# Changes to a minibinder against a Campylobacter concisus protein

The target was the DUF6908 domain-containing protein from Campylobacter concisus.

Target sequence: MKVLDKEAEAIFRKLLELLGRREHLKIDNSNGVFKPLSIQKLDKNRIALTHYGELNGDLMADPDMEFEIGEDYIKPLTYQNDYMGYFTDNPDAEFANMWLRNIKEQQKL

Starting binder sequence: QAKIYDYDSEEEAEEELQIKLARIGKRLFRAVKNGKMTIEDLEKFLDSDEFQKLVDSAAKGTKAAQNPKKFAAVVARFKARLLRFVRRYFQ

The two are predicted to dock like this:
Amino acid sequence: MKVLDKEAEAIFRKLLELLGRREHLKIDNSNGVFKPLSIQKLDKNRIALTHYGELNGDLMADPDMEFEIGEDYIKPLTYQNDYMGYFTDNPDAEFANMWLRNIKEQQKL
Amino acid sequence: QAKIYDYDSEEEAEEELQIKLARIGKRLFRAVKNGKMTIEDLEKFLDSDEFQKLVDSAAKGTKAAQNPKKFAAVVARFKARLLRFVRRYFQ
């Protein structure tokens, strides 16, 4: 599956509404119980979602995913995990689908 | 209703800087991965005036730029982490 399923896409579009015209937004609706979600506008049609951990004062992506935003689709473009030293530019959409469902629960979207 | 916190660039100066540096780092890593730079090119670039200008531009408007010693420390750690990530990835 190369694009987000319909539920994950709907969750993502709500995040885009929250981002608005900002370059960056950090969401924490859990009062620190769950990792805040960082949303970054990279380009006209590219957005990054990131959960950051911290190691010795440095932010560590766990994970960072970039997405292409189309009119009728959202496509994962990259996956990176700084703890694992791992990167791919061919991610499976299934992880992103599950991650977005988790984000919805965690941030009460 | 779920409570949403709007954390923009004005709340945590060091975090803002690190997020911007992380995006620069991902750009540089991808340049190496795509063959536009060698790892040696990256090492030289990270020590160059061109990189310093890029970092200074990224820090513009952040509160981190107001503390030069802290700023320099964050940048130094970023360079080390980026090189470690790149070397580990291509090992």

Every structure here was predicted, and every binding outcome was inferred from those predictions rather than measured.

## Helices 1 and 4 and the N-terminal loop

Step 1 made Q18K+F29L+N34S+R81S in the binder. Q18 had hydrogen-bonded to the backbone of target G57 and L59, F29 had rested on target F87, and R81 had paired with target D82; N34 had no lasting contact. The variant seemed, by prediction, to bind less strongly than the start, which remained the running best. The bonds to target L59 and D82 went, L29 only grazed target Q80, and S81 hydrogen-bonded to target D58. The thinner polar network may have been responsible.

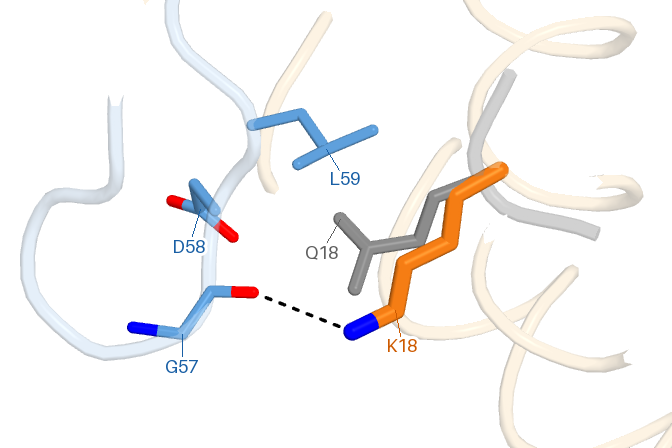
Q18K beside target G57, D58 and L59, with the old side chain gray, the new one orange and target residues blue. Each close-up shows one of several predicted models, with close polar atoms joined by dashes; the discussion ignores those that don't recur across predictions.

Step 2 made Y5V+K20H+F85L. Y5, in the binder's N-terminal loop, had lain against target D28, and F85, in helix 4, against target Q80 and G85; K20 had no steady partner. The changes strengthened predicted binding and were carried forward. V5 formed a backbone hydrogen bond with target K26, and L85 additionally reached target Y86 and F87. Valine favors extended backbones, which may have helped pairing with the target strand, while flexible leucine perhaps fitted better beside the rings.

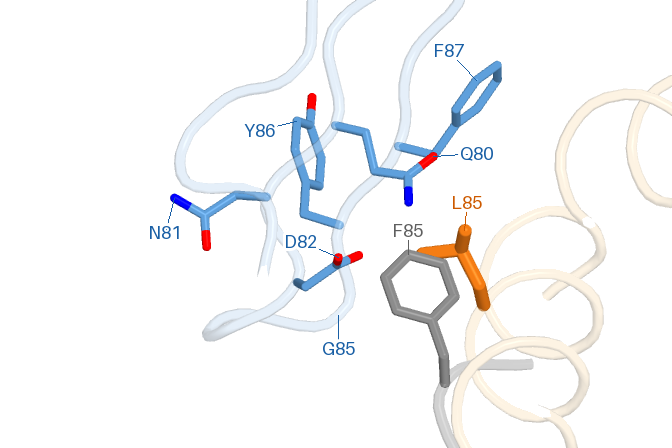
F85L among target Q80, G85, Y86 and F87.

Step 3 made Y7W+I19T+R88V+Y89F. Binder Y7 had touched target K26, and I19, in helix 1, had nestled among target H24, Q40, Y52 and L59. R88 had hydrogen-bonded to the target backbone, and Y89 to target D89. With these changes, predicted binding weakened greatly. The binder shifted, T19 kept only target H24 and Y52, and V88 and F89 made no hydrogen bonds. These losses probably outweighed W7's added contact with target H24.

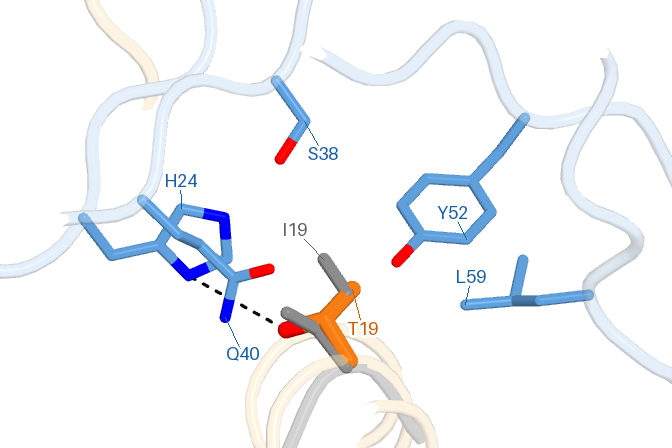
I19T among target H24, Q40, Y52 and L59.

Step 4 made A2T+R30W+K33T. Binder A2 had touched target L18, R30 had sat near the like-charged target R46, and K33 had paired with target D89. Carrying these changes, the binder was predicted to bind far worse than the running best. T2 added target I27 and W30 met target F87, but T33 lost contact. Removing positive charges near an acidic surface was a plausible cause.

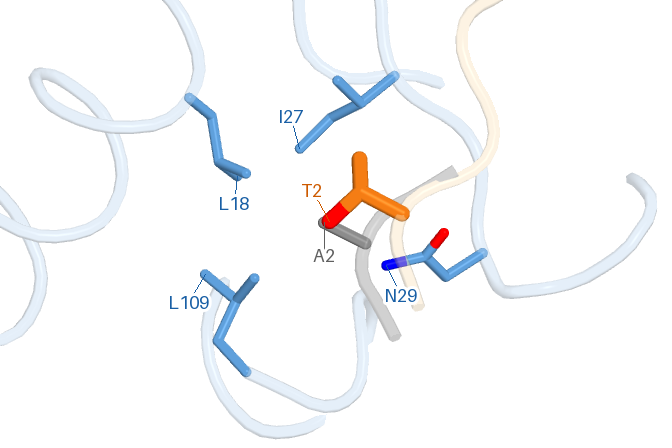
A2T beside target L18, I27, N29 and L109.

Step 5 made Q1N+I19M+R81F+Y89K. Binder Q1 had brushed target N29, I19 had filled the patch around target Y52, R81 had paired with target D58, and Y89 had met target F87 and D89. In this variant, the modelled interaction was greatly weakened. The binder moved, M19 lost target Q40 and L59, F81 offered packing without a salt bridge, and K89 touched only target G85. Poorer fit and lost polar bonds may both have contributed.

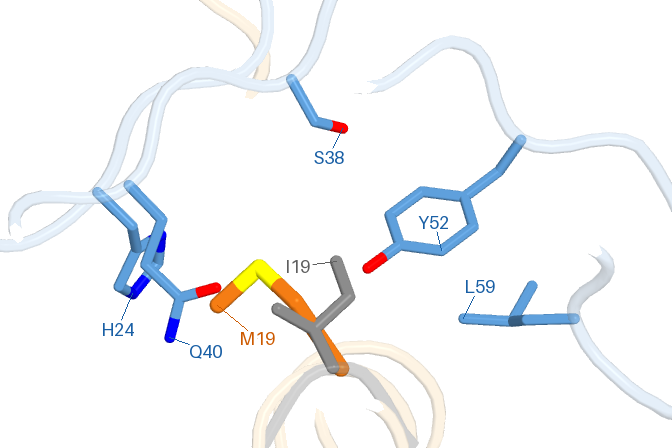
I19M among target H24, Q40, Y52 and L59.

## The target's acidic surface and its neighbors

Step 6 made R23E+R81K+L85V. Binder R23 had paired with target E23, R81 with target D58, and L85 had covered target Q80 and G85 through F87. Judged against the running best, the changes conferred much diminished predicted binding. K81 paired with target D82, but the binder's new E23 approached target E66, and V85 only skimmed the surface. Charge repulsion and lost packing were likely reasons.

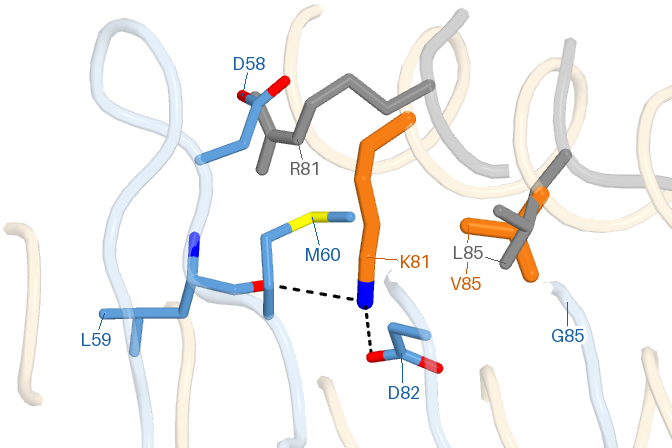
R81K+L85V near target D58, M60 and D82, with the old binder laid onto the new pose.

Step 7 made Y7F+R30K+D41E. Binder Y7 had touched target K26 and R30 target R46; D41, in helix 2, had no lasting contact. The variant appeared, in the prediction, to bind far less strongly than the running best. F7 added target H24, K30 met target F87, and binder K26 left target L42. The contacts did not explain so large a loss.

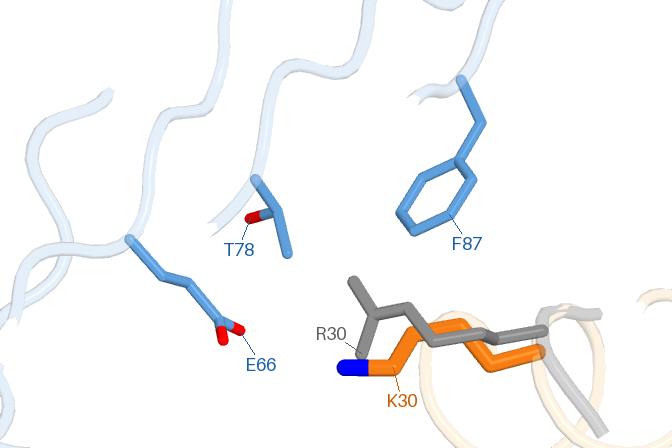
R30K near target E66, T78 and F87, with the old binder laid onto the new pose.

Step 8 made Q18R+R23K+R30I, all in helix 1. Q18 had bonded to the backbone of target G57 and L59, R23 had engaged target E23 and K41, and R30 had touched target R46. The changes sharply weakened predicted binding. The binder could not be placed reliably, so no contacts were available to explain the loss.

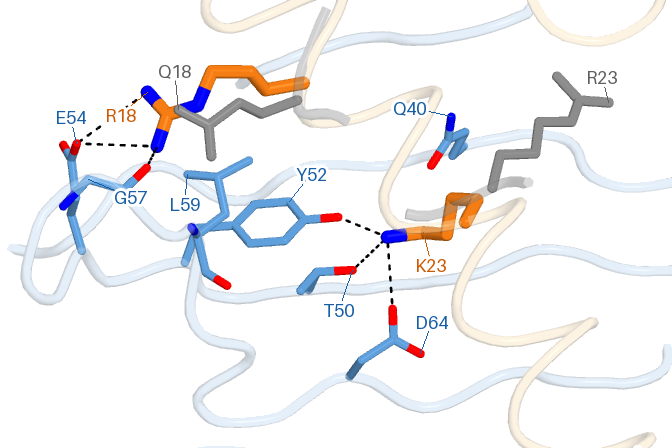
R23K+Q18R with target Q40, Y52, G57, L59 and D64.

Step 9 made I19M+F29E+L85R. Binder I19 had occupied the patch around target Y52, while F29 and L85 had both leaned on target F87. With these changes, computed binding fell steeply. In a shifted pose, M19 again lost target Q40 and L59, E29 approached the like-charged target D82, and R85 paired with target D58. Putting charges into a hydrophobic contact probably added to the damage.

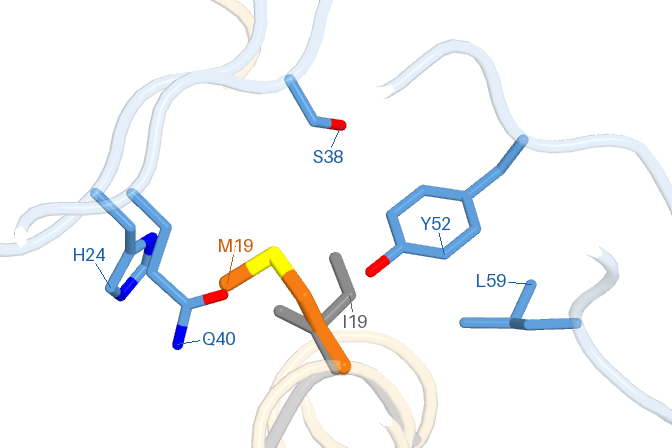
I19M beside target H24, S38, Q40, Y52 and L59.

Step 10 made R23Y+F29Y+R77A. Binder R23 and R77 had formed salt bridges to target E23 and D58, respectively, and F29 had touched target F87. Carrying these changes, the binder was expected to bind far worse than the running best. It shifted, with Y23 against target L42, Y29 bonded to the backbone of target G85 and Y86, and A77 disengaged. The new contacts apparently could not replace the charge pairs.

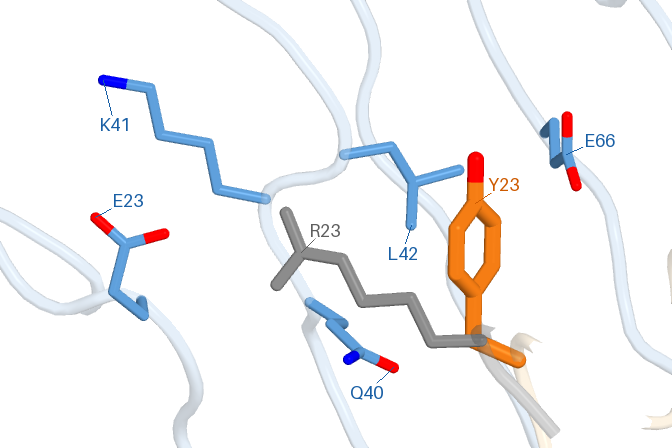
R23Y among target E23, Q40, K41, L42 and E66.

Step 11 made A2L+I19V+R30W+R77E. The old binder residues had touched target L18, the Y52 patch, R46 and D58, respectively. In this variant, the predicted interaction was weakened. The pose shifted, L2 reached target L109, and W30 spread over target T78 and F87 through D89. However, V19 kept only target H24 and E77 lost contact, suggesting that peripheral packing did not repay those losses.

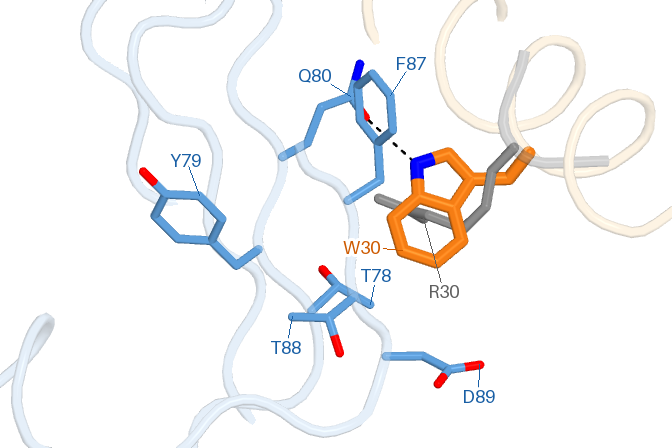
R30W near target T78, Q80, F87 and D89, with the old binder laid onto the new pose.

Step 12 made I4R+Q18F+K26L+R30K. Binder I4 had touched target L25, Q18 had bonded to the target backbone, K26 had paired with target D64 and E66, and R30 had adjoined target R46. Against the running best, the changes conferred greatly diminished computed binding. No dependable pose emerged, so lost charge pairing at binder position 26 was only one possible cause.

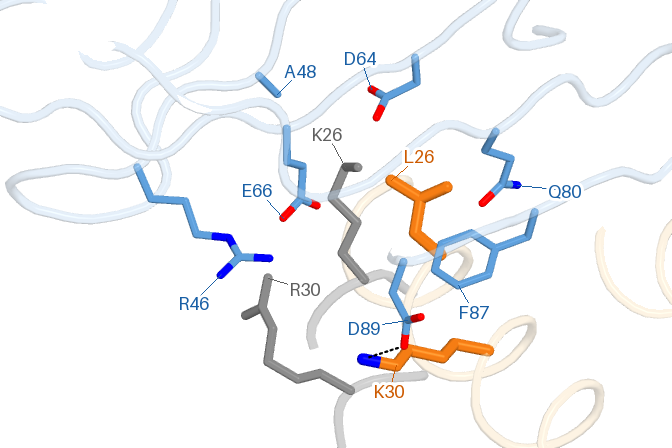
K26L+R30K with target R46, D64, E66 and F87.

## The target's D58 region and the edges of the interface

Step 13 made F29L+R81S+L85F. Binder F29 and L85 had shared target F87, and R81 had engaged target D58 and M60. The variant seemed, by prediction, to bind about as strongly as the running best and was not kept. In a shifted pose, L29 grazed target Q80, S81 hydrogen-bonded to target D58, and F85 lay over target D58, M60 and D82. Binder R23 gained target Q40 and D64, perhaps offsetting the loss of Q18's hydrogen bonds.

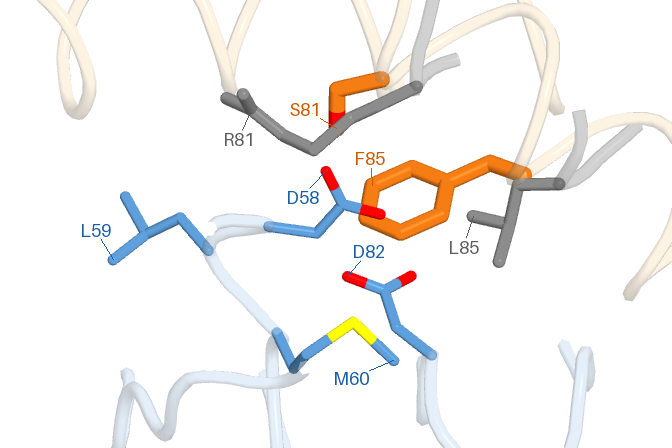
L85F+R81S near target D58, M60 and D82, with the old binder laid onto the new pose.

Step 14 made Q18R+R30Y+K33E. Binder Q18 had bonded to target G57 and L59, R30 had touched target R46, and K33 had paired with target D89. The changes greatly weakened predicted binding. The binder's placement was uncertain, although reversing a charge that had faced an aspartate was plausibly unfavorable.

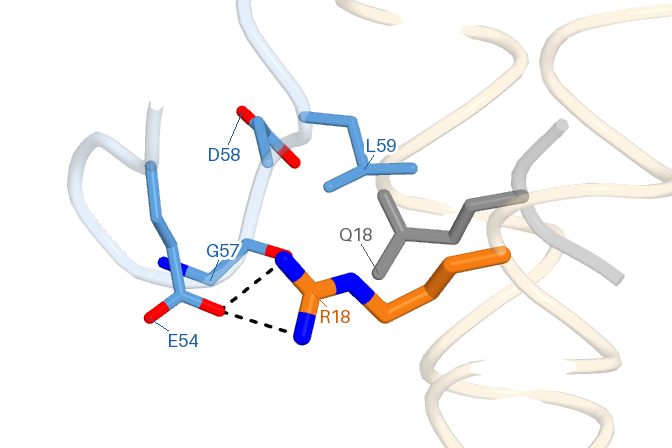
Q18R with target E54, G57, D58 and L59.

Step 15 made E15Q+I19L+L85A+Y89L. Binder E15 had paired with target K26, I19 had filled the patch around target Y52, and L85 and Y89 had touched target F87. With these changes, modelled binding dropped sharply. Q15 lost the salt bridge, L19 lost target Q40, and neither A85 nor L89 held a contact. Both helices probably lost grip.

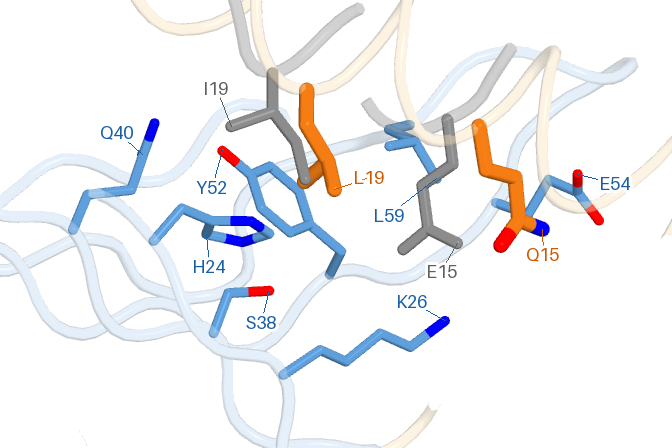
I19L+E15Q among target H24, K26, Q40, Y52 and L59.

Step 16 made A2P+F29L+R81S+F90L. Binder A2 had touched target L18, F29 target F87, and R81 target D58 and M60; F90 had no steady partner. Carrying these changes, the binder was predicted to bind better and became the running best. P2 settled against target L18, I27 and L109, L29 made only glancing contact, and S81 hydrogen-bonded to target D58. The pose shifted, and binder K3 paired with the backbone of target D28. Since step 13 had shared F29L+R81S, the advantage probably came from proline's nonpolar fit, the retained L85, F90L or some combination.

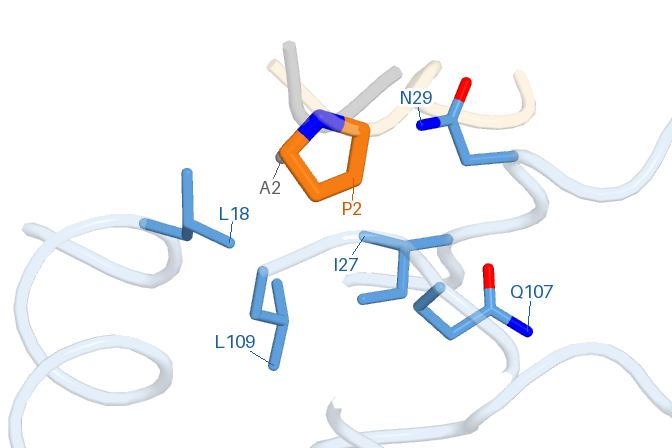
A2P among target L18, I27, Q107 and L109.

Step 17 made P2A+V5Y+L85F, restoring starting residues. Binder P2 had occupied the patch around target L18, V5 had paired with the backbone of target K26, and L85 had touched target M60 and D82. In this variant, the predicted interaction was weakened. A2 touched only target N29, whereas Y5 kept the backbone bond and F85 kept its neighbors. That pointed toward lost packing at binder position 2, though no variant isolated it.

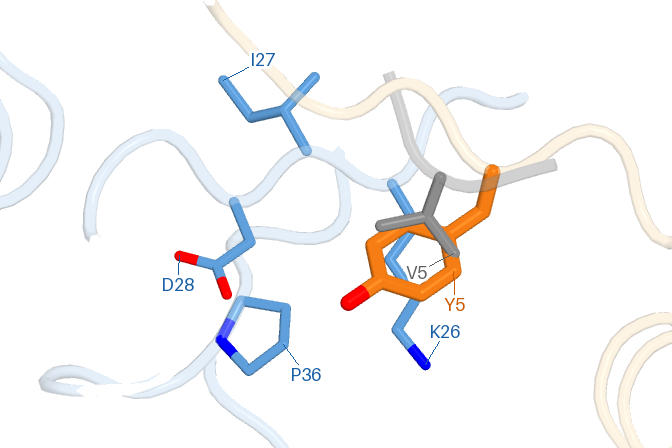
V5Y beside target K26, I27, D28 and P36.

Step 18 made K3R+I19K+R30Y+Y89M. Binder K3 had bonded to the backbone of target D28, I19 had touched target Y52, R30 had paired with target D64 and E66, and Y89 had hydrogen-bonded to target N81 and D82. Judged against the running best, the changes conferred much poorer predicted binding. R3 and K19 kept those partners, but the binder shifted, Y30 moved to target D82, and M89 disengaged. The lost salt bridges and Y89 bonds were likely causes.

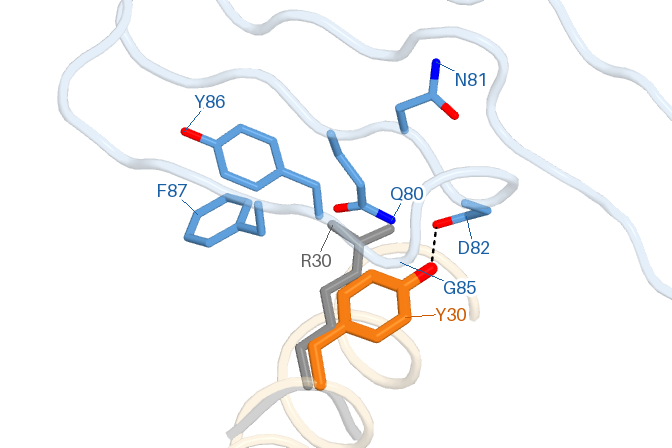
R30Y near target Q80, D82, G85 and Y86, with the old binder laid onto the new pose.

## The whole interface

The overall best came from step 16 and carried A2P+Y5V+K20H+F29L+R81S+F85L+F90L. It was predicted to bind far better than the start, with a confidently modelled interface.

Final binder sequence: QPKIVDYDSEEEAEEELQIHLARIGKRLLRAVKNGKMTIEDLEKFLDSDEFQKLVDSAAKGTKAAQNPKKFAAVVARFKASLLRLVRRYLQ

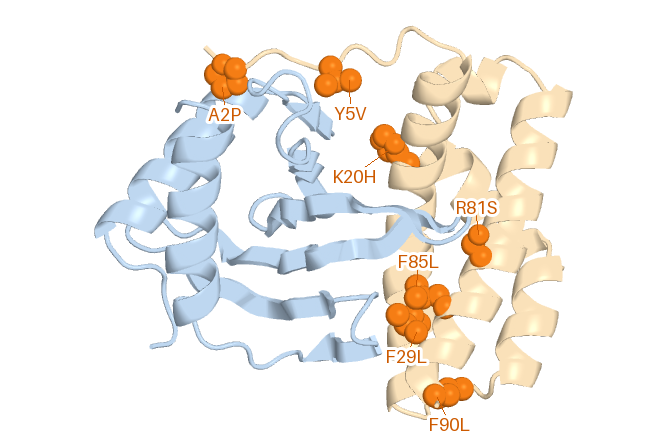
The final complex, with the target pale blue, the binder pale orange and side chains that differ from the start as orange spheres.

Because changes always came in groups, preferences at single positions remained inferences. In the binder's N-terminal loop, the predictions favored nonpolar P2 against target L18, I27 and L109, backbone pairing from positions 3 and 5, and Y7 hydrogen-bonded to target H24.

On helix 1, they favored acidic E15 opposite target K26, hydrophobic I19 against target Y52, and arginines at 23 and 30 facing target D64 and E66. On helix 4, they favored L85 against target M60, and Y89, which offered both a ring and a hydroxyl near target D82. Small, polar S81 was accommodated beside target D58, with binder R84 supplying the salt bridge.

The predictions disfavored every variant that replaced binder I19, R23, R30 or Y89, even conservatively. The same held for Y7 and Q18, although Q18's hydrogen bonds were absent from the final design. They also argued against acidic side chains facing the target's acidic surface, and against a small or charged residue at binder position 85.